Interviewer: What is the target, and where does the binder sit?

Designer: It is a cyclase family protein from Eubacteriales. A 64-residue helical minibinder lies across a site built from helices, loops and a few strand residues. Both the complex structures and the effects on binding are computed, not measured.

Interviewer: The target sequence is: MRYIDLTLQVKKSNRVYKQAEVQLKKHIVMGHVGTHFDIYGEVQLPLEYMQTRGVLFDVSHIKDREITIDDVDLDYVKPGDFVMFRTGSIERHPYGSGLYFSSSTQFSWELIQELAMERVKFVGIDAPDLRKGKDHVEADKLFLKYGTFVIENLTNLSAIEPQSVCKMLTMWHEDTEATGIKCRVVAVQAE

The starting binder is: MSDEEEAREMIKVVIEKLKKKIQEKAKSDGDDEELDDEIVDLKIRLYLLQKTYPDKVEEIRKKL

Here is the predicted structure of the unmutated complex.
Amino acid sequence: MRYIDLTLQVKKSNRVYKQAEVQLKKHIVMGHVGTHFDIYGEVQLPLEYMQTRGVLFDVSHIKDREITIDDVDLDYVKPGDFVMFRTGSIERHPYGSGLYFSSSTQFSWELIQELAMERVKFVGIDAPDLRKGKDHVEADKLFLKYGTFVIENLTNLSAIEPQSVCKMLTMWHEDTEATGIKCRVVAVQAE
Amino acid sequence: MSDEEEAREMIKVVIEKLKKKIQEKAKSDGDDEELDDEIVDLKIRLYLLQKTYPDKVEEIRKKL
């Protein structure tokens, strides 16, 4: 068995850590630093989500437009999956750079709706958001209605074979005050 | 001051400071690394605040 760590390591010298550290509610803000999932309202991540089937789509060649349903073959997706999208954002721009946050590729609302209706457990990206600004929170809330959680700031997605099945392990520590919860995300491959 | 009132004040201060720094950049010849770093830091701070306090950032933007 090979374990591929998809979790971003964030040093104290990183600009995102520094900006979180100076906030009045820094213990809550820290939940959005590095690899984490977003949670809003009175929703808890079910414990059975800790182990899922995983499927990766490589969309890293799409720039200057939205990623749409025509860019991915959703026939590879099943209910309960951890669906990963390699956008390449973290490969092109270091976590903490201005360009990491400003230049990430957005996902069309149609694709977001289709993934939610499929009842996937997670949507994971190597980028800071699926949509920007107010649409960021709206996209997360849409997913949460269907029991789907968004995991941001993944890394090492190039190590996963696209459109093949892997096992995913996702672990977190509960925090009822937070809107972002840090998580460890690992793909498991047979040797 | 309640946690909600503190959050709203923090967000307002960050938005106002960011706006002023962007205006300052527009008036310069674009050759100030310290100003560029301040703008990036404020954008990251605002991004984190938006995720921490959903809906409050947009609400406050409308008032400013």
């Amino acid at each position: 068995m090979r374990y591929i760590d998809l979790t971003l390591q964030v040093k104290k010298s990183n600009r995102v850590y520094k900006q979180a550290e100076v906030q009045l509610k820094k213990h809550i803000v820290m939940g959005h630093v590095g690899t984490h999932f977003d949670i809003y309202g009175e929703v808890q991540l079910p414990l059975e989500y800790m182990q899922t089937r995983g499927v990766l789509f490589d969309v890293s060649h799409i720039k200057d437009r939205e990623i749409t349903i025509d860019d991915v073959d959703l026939d590879y997706v099943k209910p309960g999956d951890f669906v990963m999208f390699r956008t390449g954002s973290i490969e092109r721009h270091p976590y903490g750079s201005g360009l990491y946050f400003s230049s990430s590729t957005q996902f069309s609302w149609e694709l977001i709706q289709e993934l939610a209706m499929e009842r996937v457990k997670f949507v994971g990206i190597d980028a800071p958001d699926l949509r920007k600004g107010k649409d960021h929170v709206e996209a997360d809330k849409l997913f949460l209605k269907y029991g789907t959680f968004v995991i941001e700031n993944l890394t090492n997605l190039s190590a996963i074979e696209p459109q093949s099945v892997c096992k995913m392990l996702t672990m977190w520590h509960e925090d009822t005050e937070a809107t972002g919860i840090k998580c460890r995300v690992v793909a498991v491959q047979a040797e | 001051m309640s946690d909600e009132e503190e959050a709203r004040e923090m967000i307002k201060v960050v938005i106002e400071k960011l706006k002023k720094k962007i205006q300052e950049k527009a008036k310069s010849d674009g050759d100030d690394e310290e100003l560029d770093d301040e703008i990036v830091d404020l954008k990251i701070r605002l991004y984190l605040l938006q995720k921490t306090y959903p809906d409050k950032v947009e609400e406050i933007r409308k008032k400013l």

What does V40D do in the binder's second helix?

Designer: Val40 rests against target Arg15 and Gly98, and replacing it is expected to hurt. Aspartate makes a salt bridge with Arg15 and a hydrogen bond to the Gly98 backbone, but binder Asp3 and Asp37 lose contacts. The new bonds may not repay the cost of stripping water from a charge.

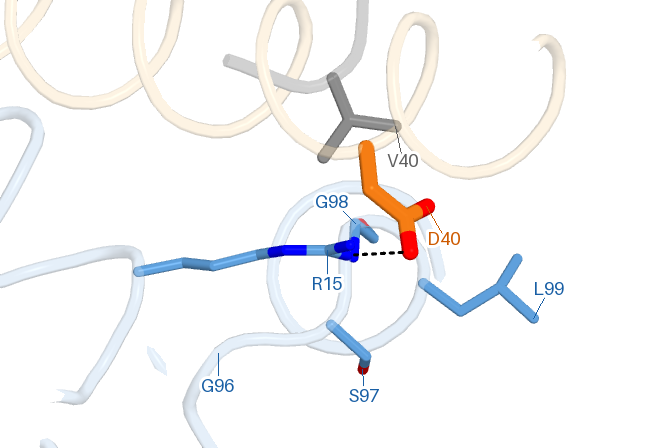
V40D near target Arg15 and Gly98, with the old side chain gray, the new one orange and target residues blue. These views use one predicted model apiece and draw its polar contacts as dashes; the text counts only contacts that most of the models share.

Interviewer: And L48F, further along that helix?

Designer: Leu48 nestles among target Val16, Gln19, Ala20 and Val29. Phenylalanine is expected to hurt. It reaches target Gln23, His32 and Val33 as well, but the ring may be too bulky to sit comfortably.

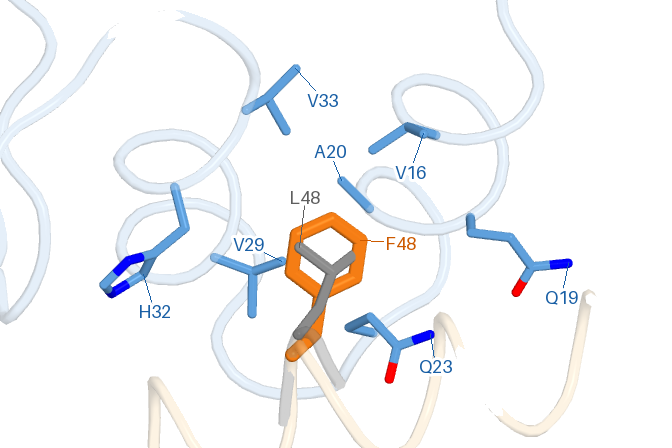
L48F among target Val16, Gln19, Ala20, Val29 and His32.

Interviewer: What about its neighbor, with Y47V?

Designer: Tyr47 lies against target Phe101, Pro128 and His136 and hydrogen-bonds to the Pro128 backbone. This variant is expected to hurt binding. Valine keeps only Phe101, and binder Lys51 loses its hydrogen bonds to target His36 and His136. The ring probably both fills space and steadies that lysine.

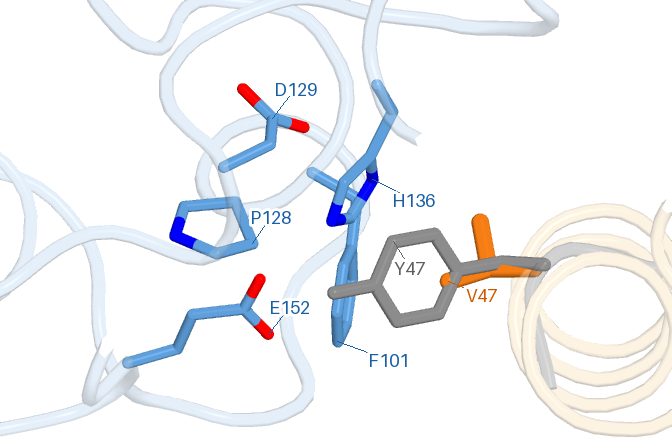
Y47V beside target Phe101, Pro128 and His136.

Interviewer: How does D3E fare in the first helix?

Designer: Asp3 forms a salt bridge with target Lys25. No real change is expected. Glutamate keeps the bridge, so either length seems to serve.

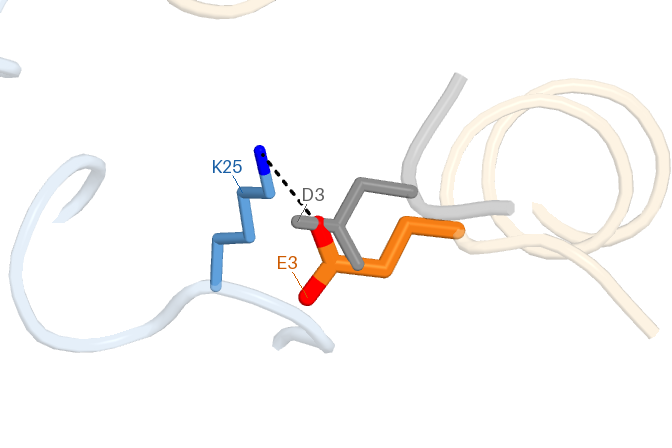
D3E beside target Lys25.

Interviewer: And I44V, in the second helix?

Designer: Ile44 touches target Val16, Gln19 and Phe101. The substitution is expected to help, and this variant becomes the running best. Valine keeps those partners and adds target Arg15, while binder Glu6 meets target Leu24. A smaller hydrophobic side chain may let the helix settle closer.

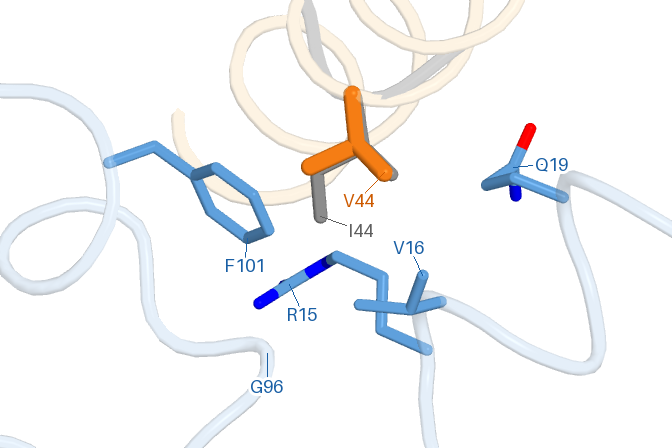
I44V among target Arg15, Val16, Gln19 and Phe101.

Interviewer: With Val44 in place, what does D41T do?

Designer: Binder Asp41 has a salt bridge to target Arg15 and leans on Gln19. Threonine is expected to hurt. The bridge becomes a hydrogen bond, and binder Tyr47 and Pro54 lose packing against target Pro128 and Val137, respectively. Branching near the backbone may shift the helix here.

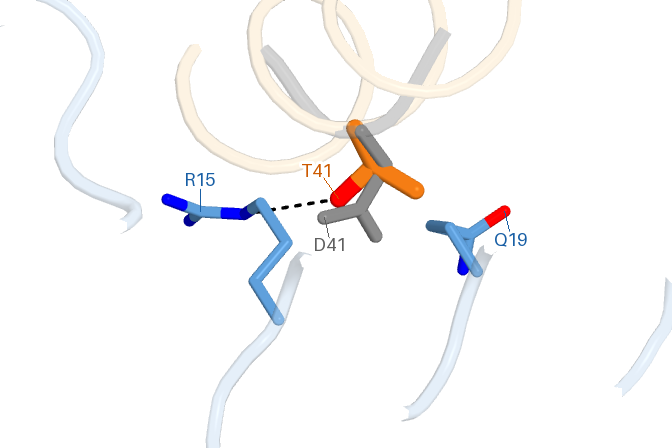
D41T beside target Arg15 and Gln19.

Interviewer: What about D55Q, in the third helix?

Designer: Asp55 pairs with target Lys141. Predicted binding stays about level. Glutamine finds no lasting partner, which suggests that salt bridge contributes little.

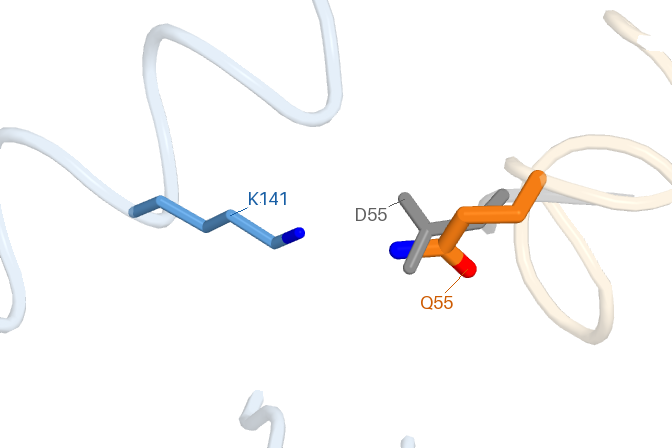
D55Q near target Lys141.

Interviewer: And D3E, now alongside Val44?

Designer: Binder Asp3 still pairs with target Lys25, and the swap is expected to neither help nor hurt. Glutamate preserves both charge and contact, which probably explains it.

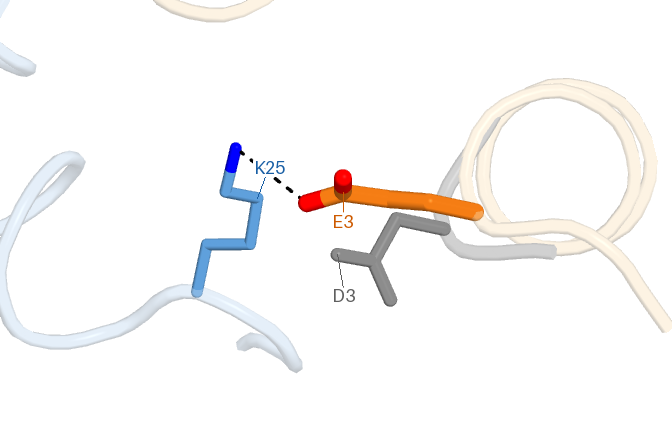
D3E with target Lys25.

Interviewer: What happens with E58N?

Designer: Glu58, in the binder's third helix, rests against target Lys134. The expected effect is neutral. Asparagine only grazes that lysine, so the contact looks dispensable.

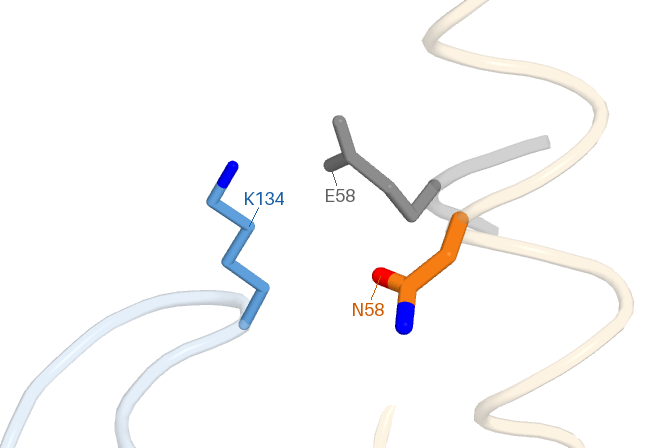
E58N near target Lys134.

Interviewer: And A7M, in the first helix?

Designer: Ala7 hardly reaches target Leu24. Methionine is expected to help, and it joins Val44 in the running best. It lies against Leu24, plausibly covering hydrophobic surface that alanine leaves open. Elsewhere, binder Lys51 gains a backbone hydrogen bond to target Tyr40, and binder Asp3 loses its packing against target Lys25.

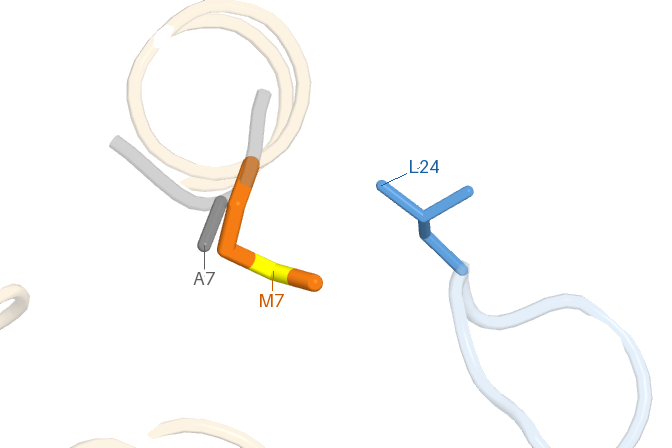
A7M beside target Leu24.

Interviewer: How does V40D fare on this running best?

Designer: Binder Val40 still contacts target Arg15 and Gly98. Here the substitution is expected to hurt badly. Aspartate makes the same polar bonds as before, but binder Arg45 loses target Gln19 and Gln23, and binder Leu48 loses target His32. A charge here seems to unsettle contacts elsewhere.

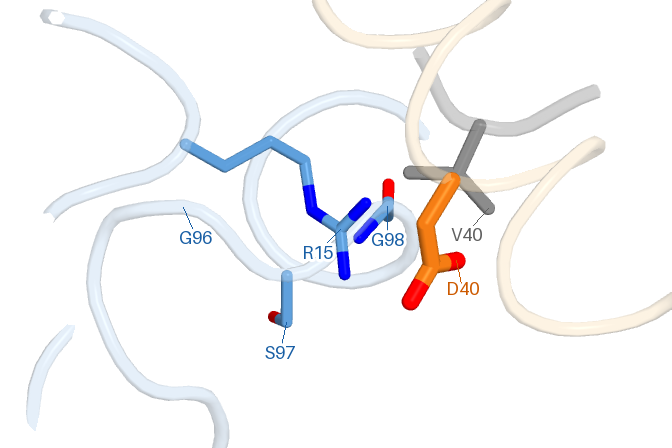
V40D beside target Arg15, Gly96, Ser97 and Gly98.

Interviewer: What about K43Q?

Designer: Lys43, in the binder's second helix, has no stable contact with the target. Little difference is expected. Glutamine has none either, presumably leaving the interface undisturbed.

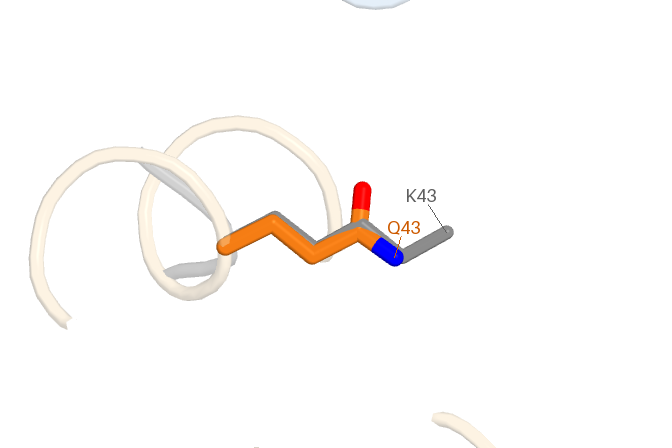
K43Q, with no target residue close enough to draw.

Interviewer: And D41N?

Designer: Binder Asp41 bridges to target Arg15 and touches Gln19. Binding is expected to hold steady. Asparagine keeps Gln19 and hydrogen-bonds to Arg15, just as threonine does. Lost charge is therefore unlikely to explain threonine's result by itself. Shape is a better guess, although the two variants also differ at binder position 7.

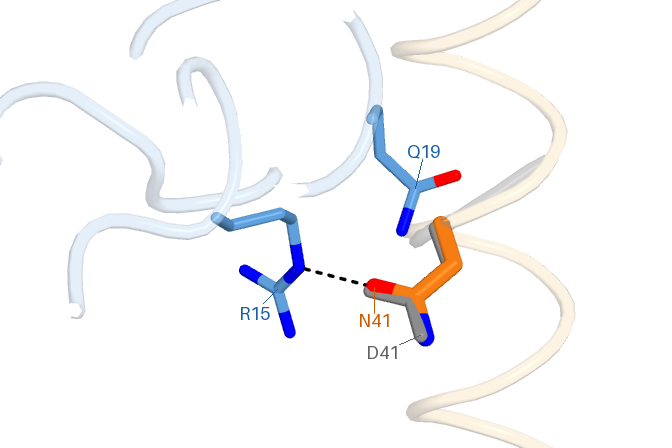
D41N beside target Arg15 and Gln19.

Interviewer: What does L48F do with Met7 and Val44 present?

Designer: Binder Leu48 now touches target His32 along with Val16, Gln19, Ala20 and Val29. This is expected to hurt a great deal. The ring adds target Val33, but binder Met7, Asp41 and Val44 lose target Leu24, Gln19 and Val16, respectively. Its bulk may prop the surfaces apart.

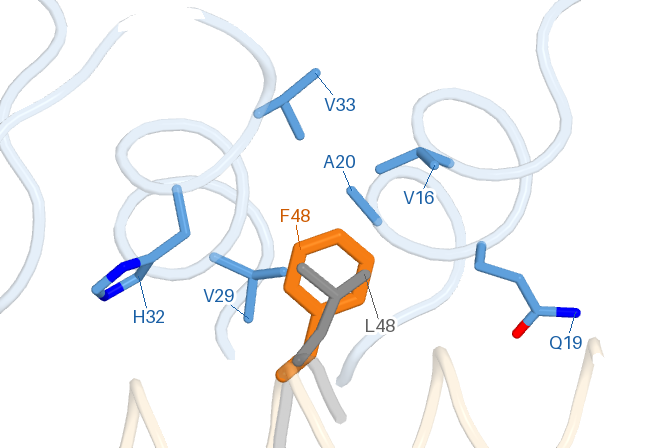
L48F among target Val16, Ala20, Val29, His32 and Val33.

Interviewer: And L48I?

Designer: It replaces the same leucine in the same pocket, and it is expected to hurt. Isoleucine misses target His32, and binder Tyr47 loses packing against target Pro128. Since the two side chains are equal in size, the pocket apparently selects for shape too.

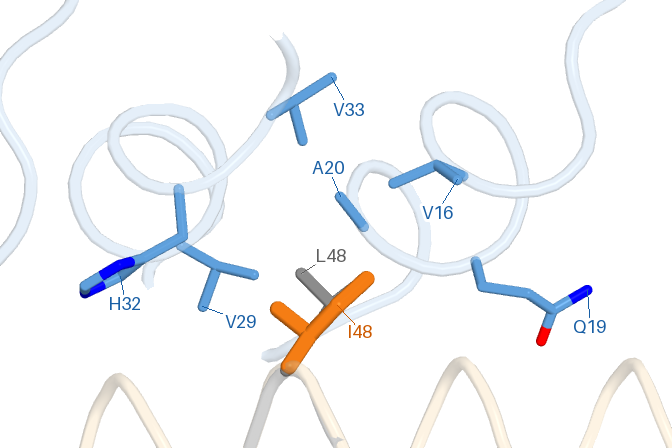
L48I among target Val16, Gln19, Ala20, Val29 and His32.

Interviewer: How about Q50E?

Designer: Gln50, in the binder's second helix, just brushes target Gly133, Lys134 and Val137. The prediction is essentially unchanged. Glutamate only skims Val137, probably too loosely to matter.

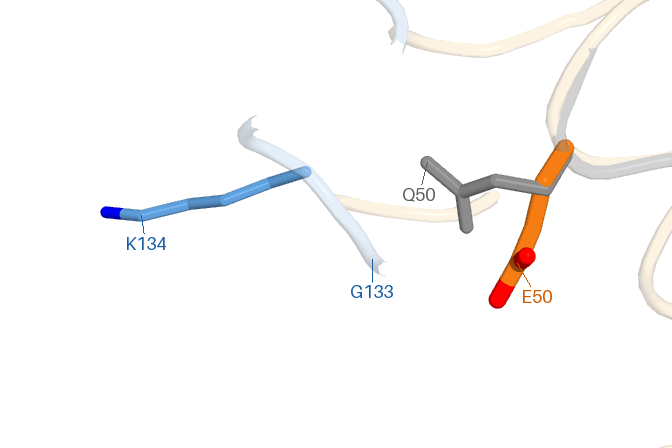
Q50E near target Gly133 and Lys134.

Interviewer: And E6M?

Designer: Glu6, in the binder's first helix, sits against target Leu24. Methionine is expected to make little difference. It touches the same leucine, perhaps adding little to what glutamate's carbon chain already covers.

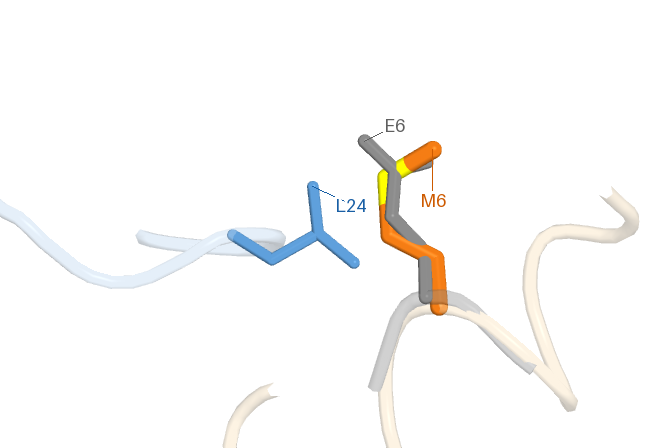
E6M beside target Leu24.

Interviewer: Which design comes out best overall?

Designer: The one carrying I44V and A7M. It is predicted to bind better than the start, with a confidently modelled interface.

Its sequence is: MSDEEEMREMIKVVIEKLKKKIQEKAKSDGDDEELDDEIVDLKVRLYLLQKTYPDKVEEIRKKL

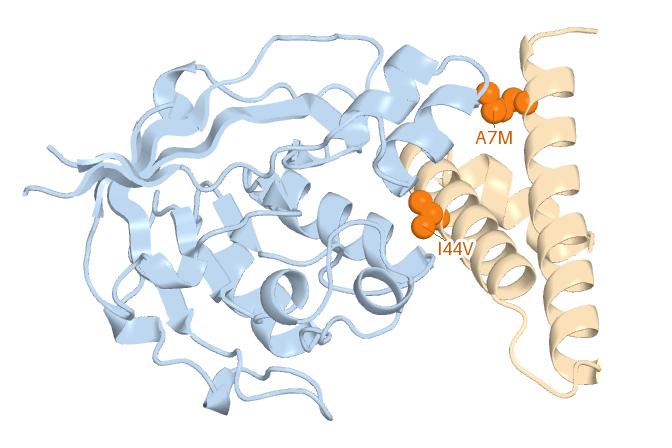
The final complex, with the target pale blue, the binder pale orange and the side chains changed by A7M and I44V as orange spheres.

Interviewer: So what does this target want from a binder?

Designer: The predictions favor an interface carried by the binder's second helix. That means valine over aspartate at 40, compact valine at 44, tyrosine at 47 against target Phe101, Pro128 and His136, and leucine at 48 between target Val16, Ala20 and Val29. Position 41 takes aspartate or asparagine to meet target Arg15. Binder Lys51 bridges to target Asp38 and Glu152, though no variant tests it. In the first helix, methionine at 7 is favored for reaching target Leu24.

Binder positions 3, 6, 43, 50, 55 and 58 tolerate the substitutions tried. The predictions argue against aspartate at 40, threonine at 41, valine at 47, and phenylalanine or isoleucine at 48, even where the new side chain makes extra contacts of its own.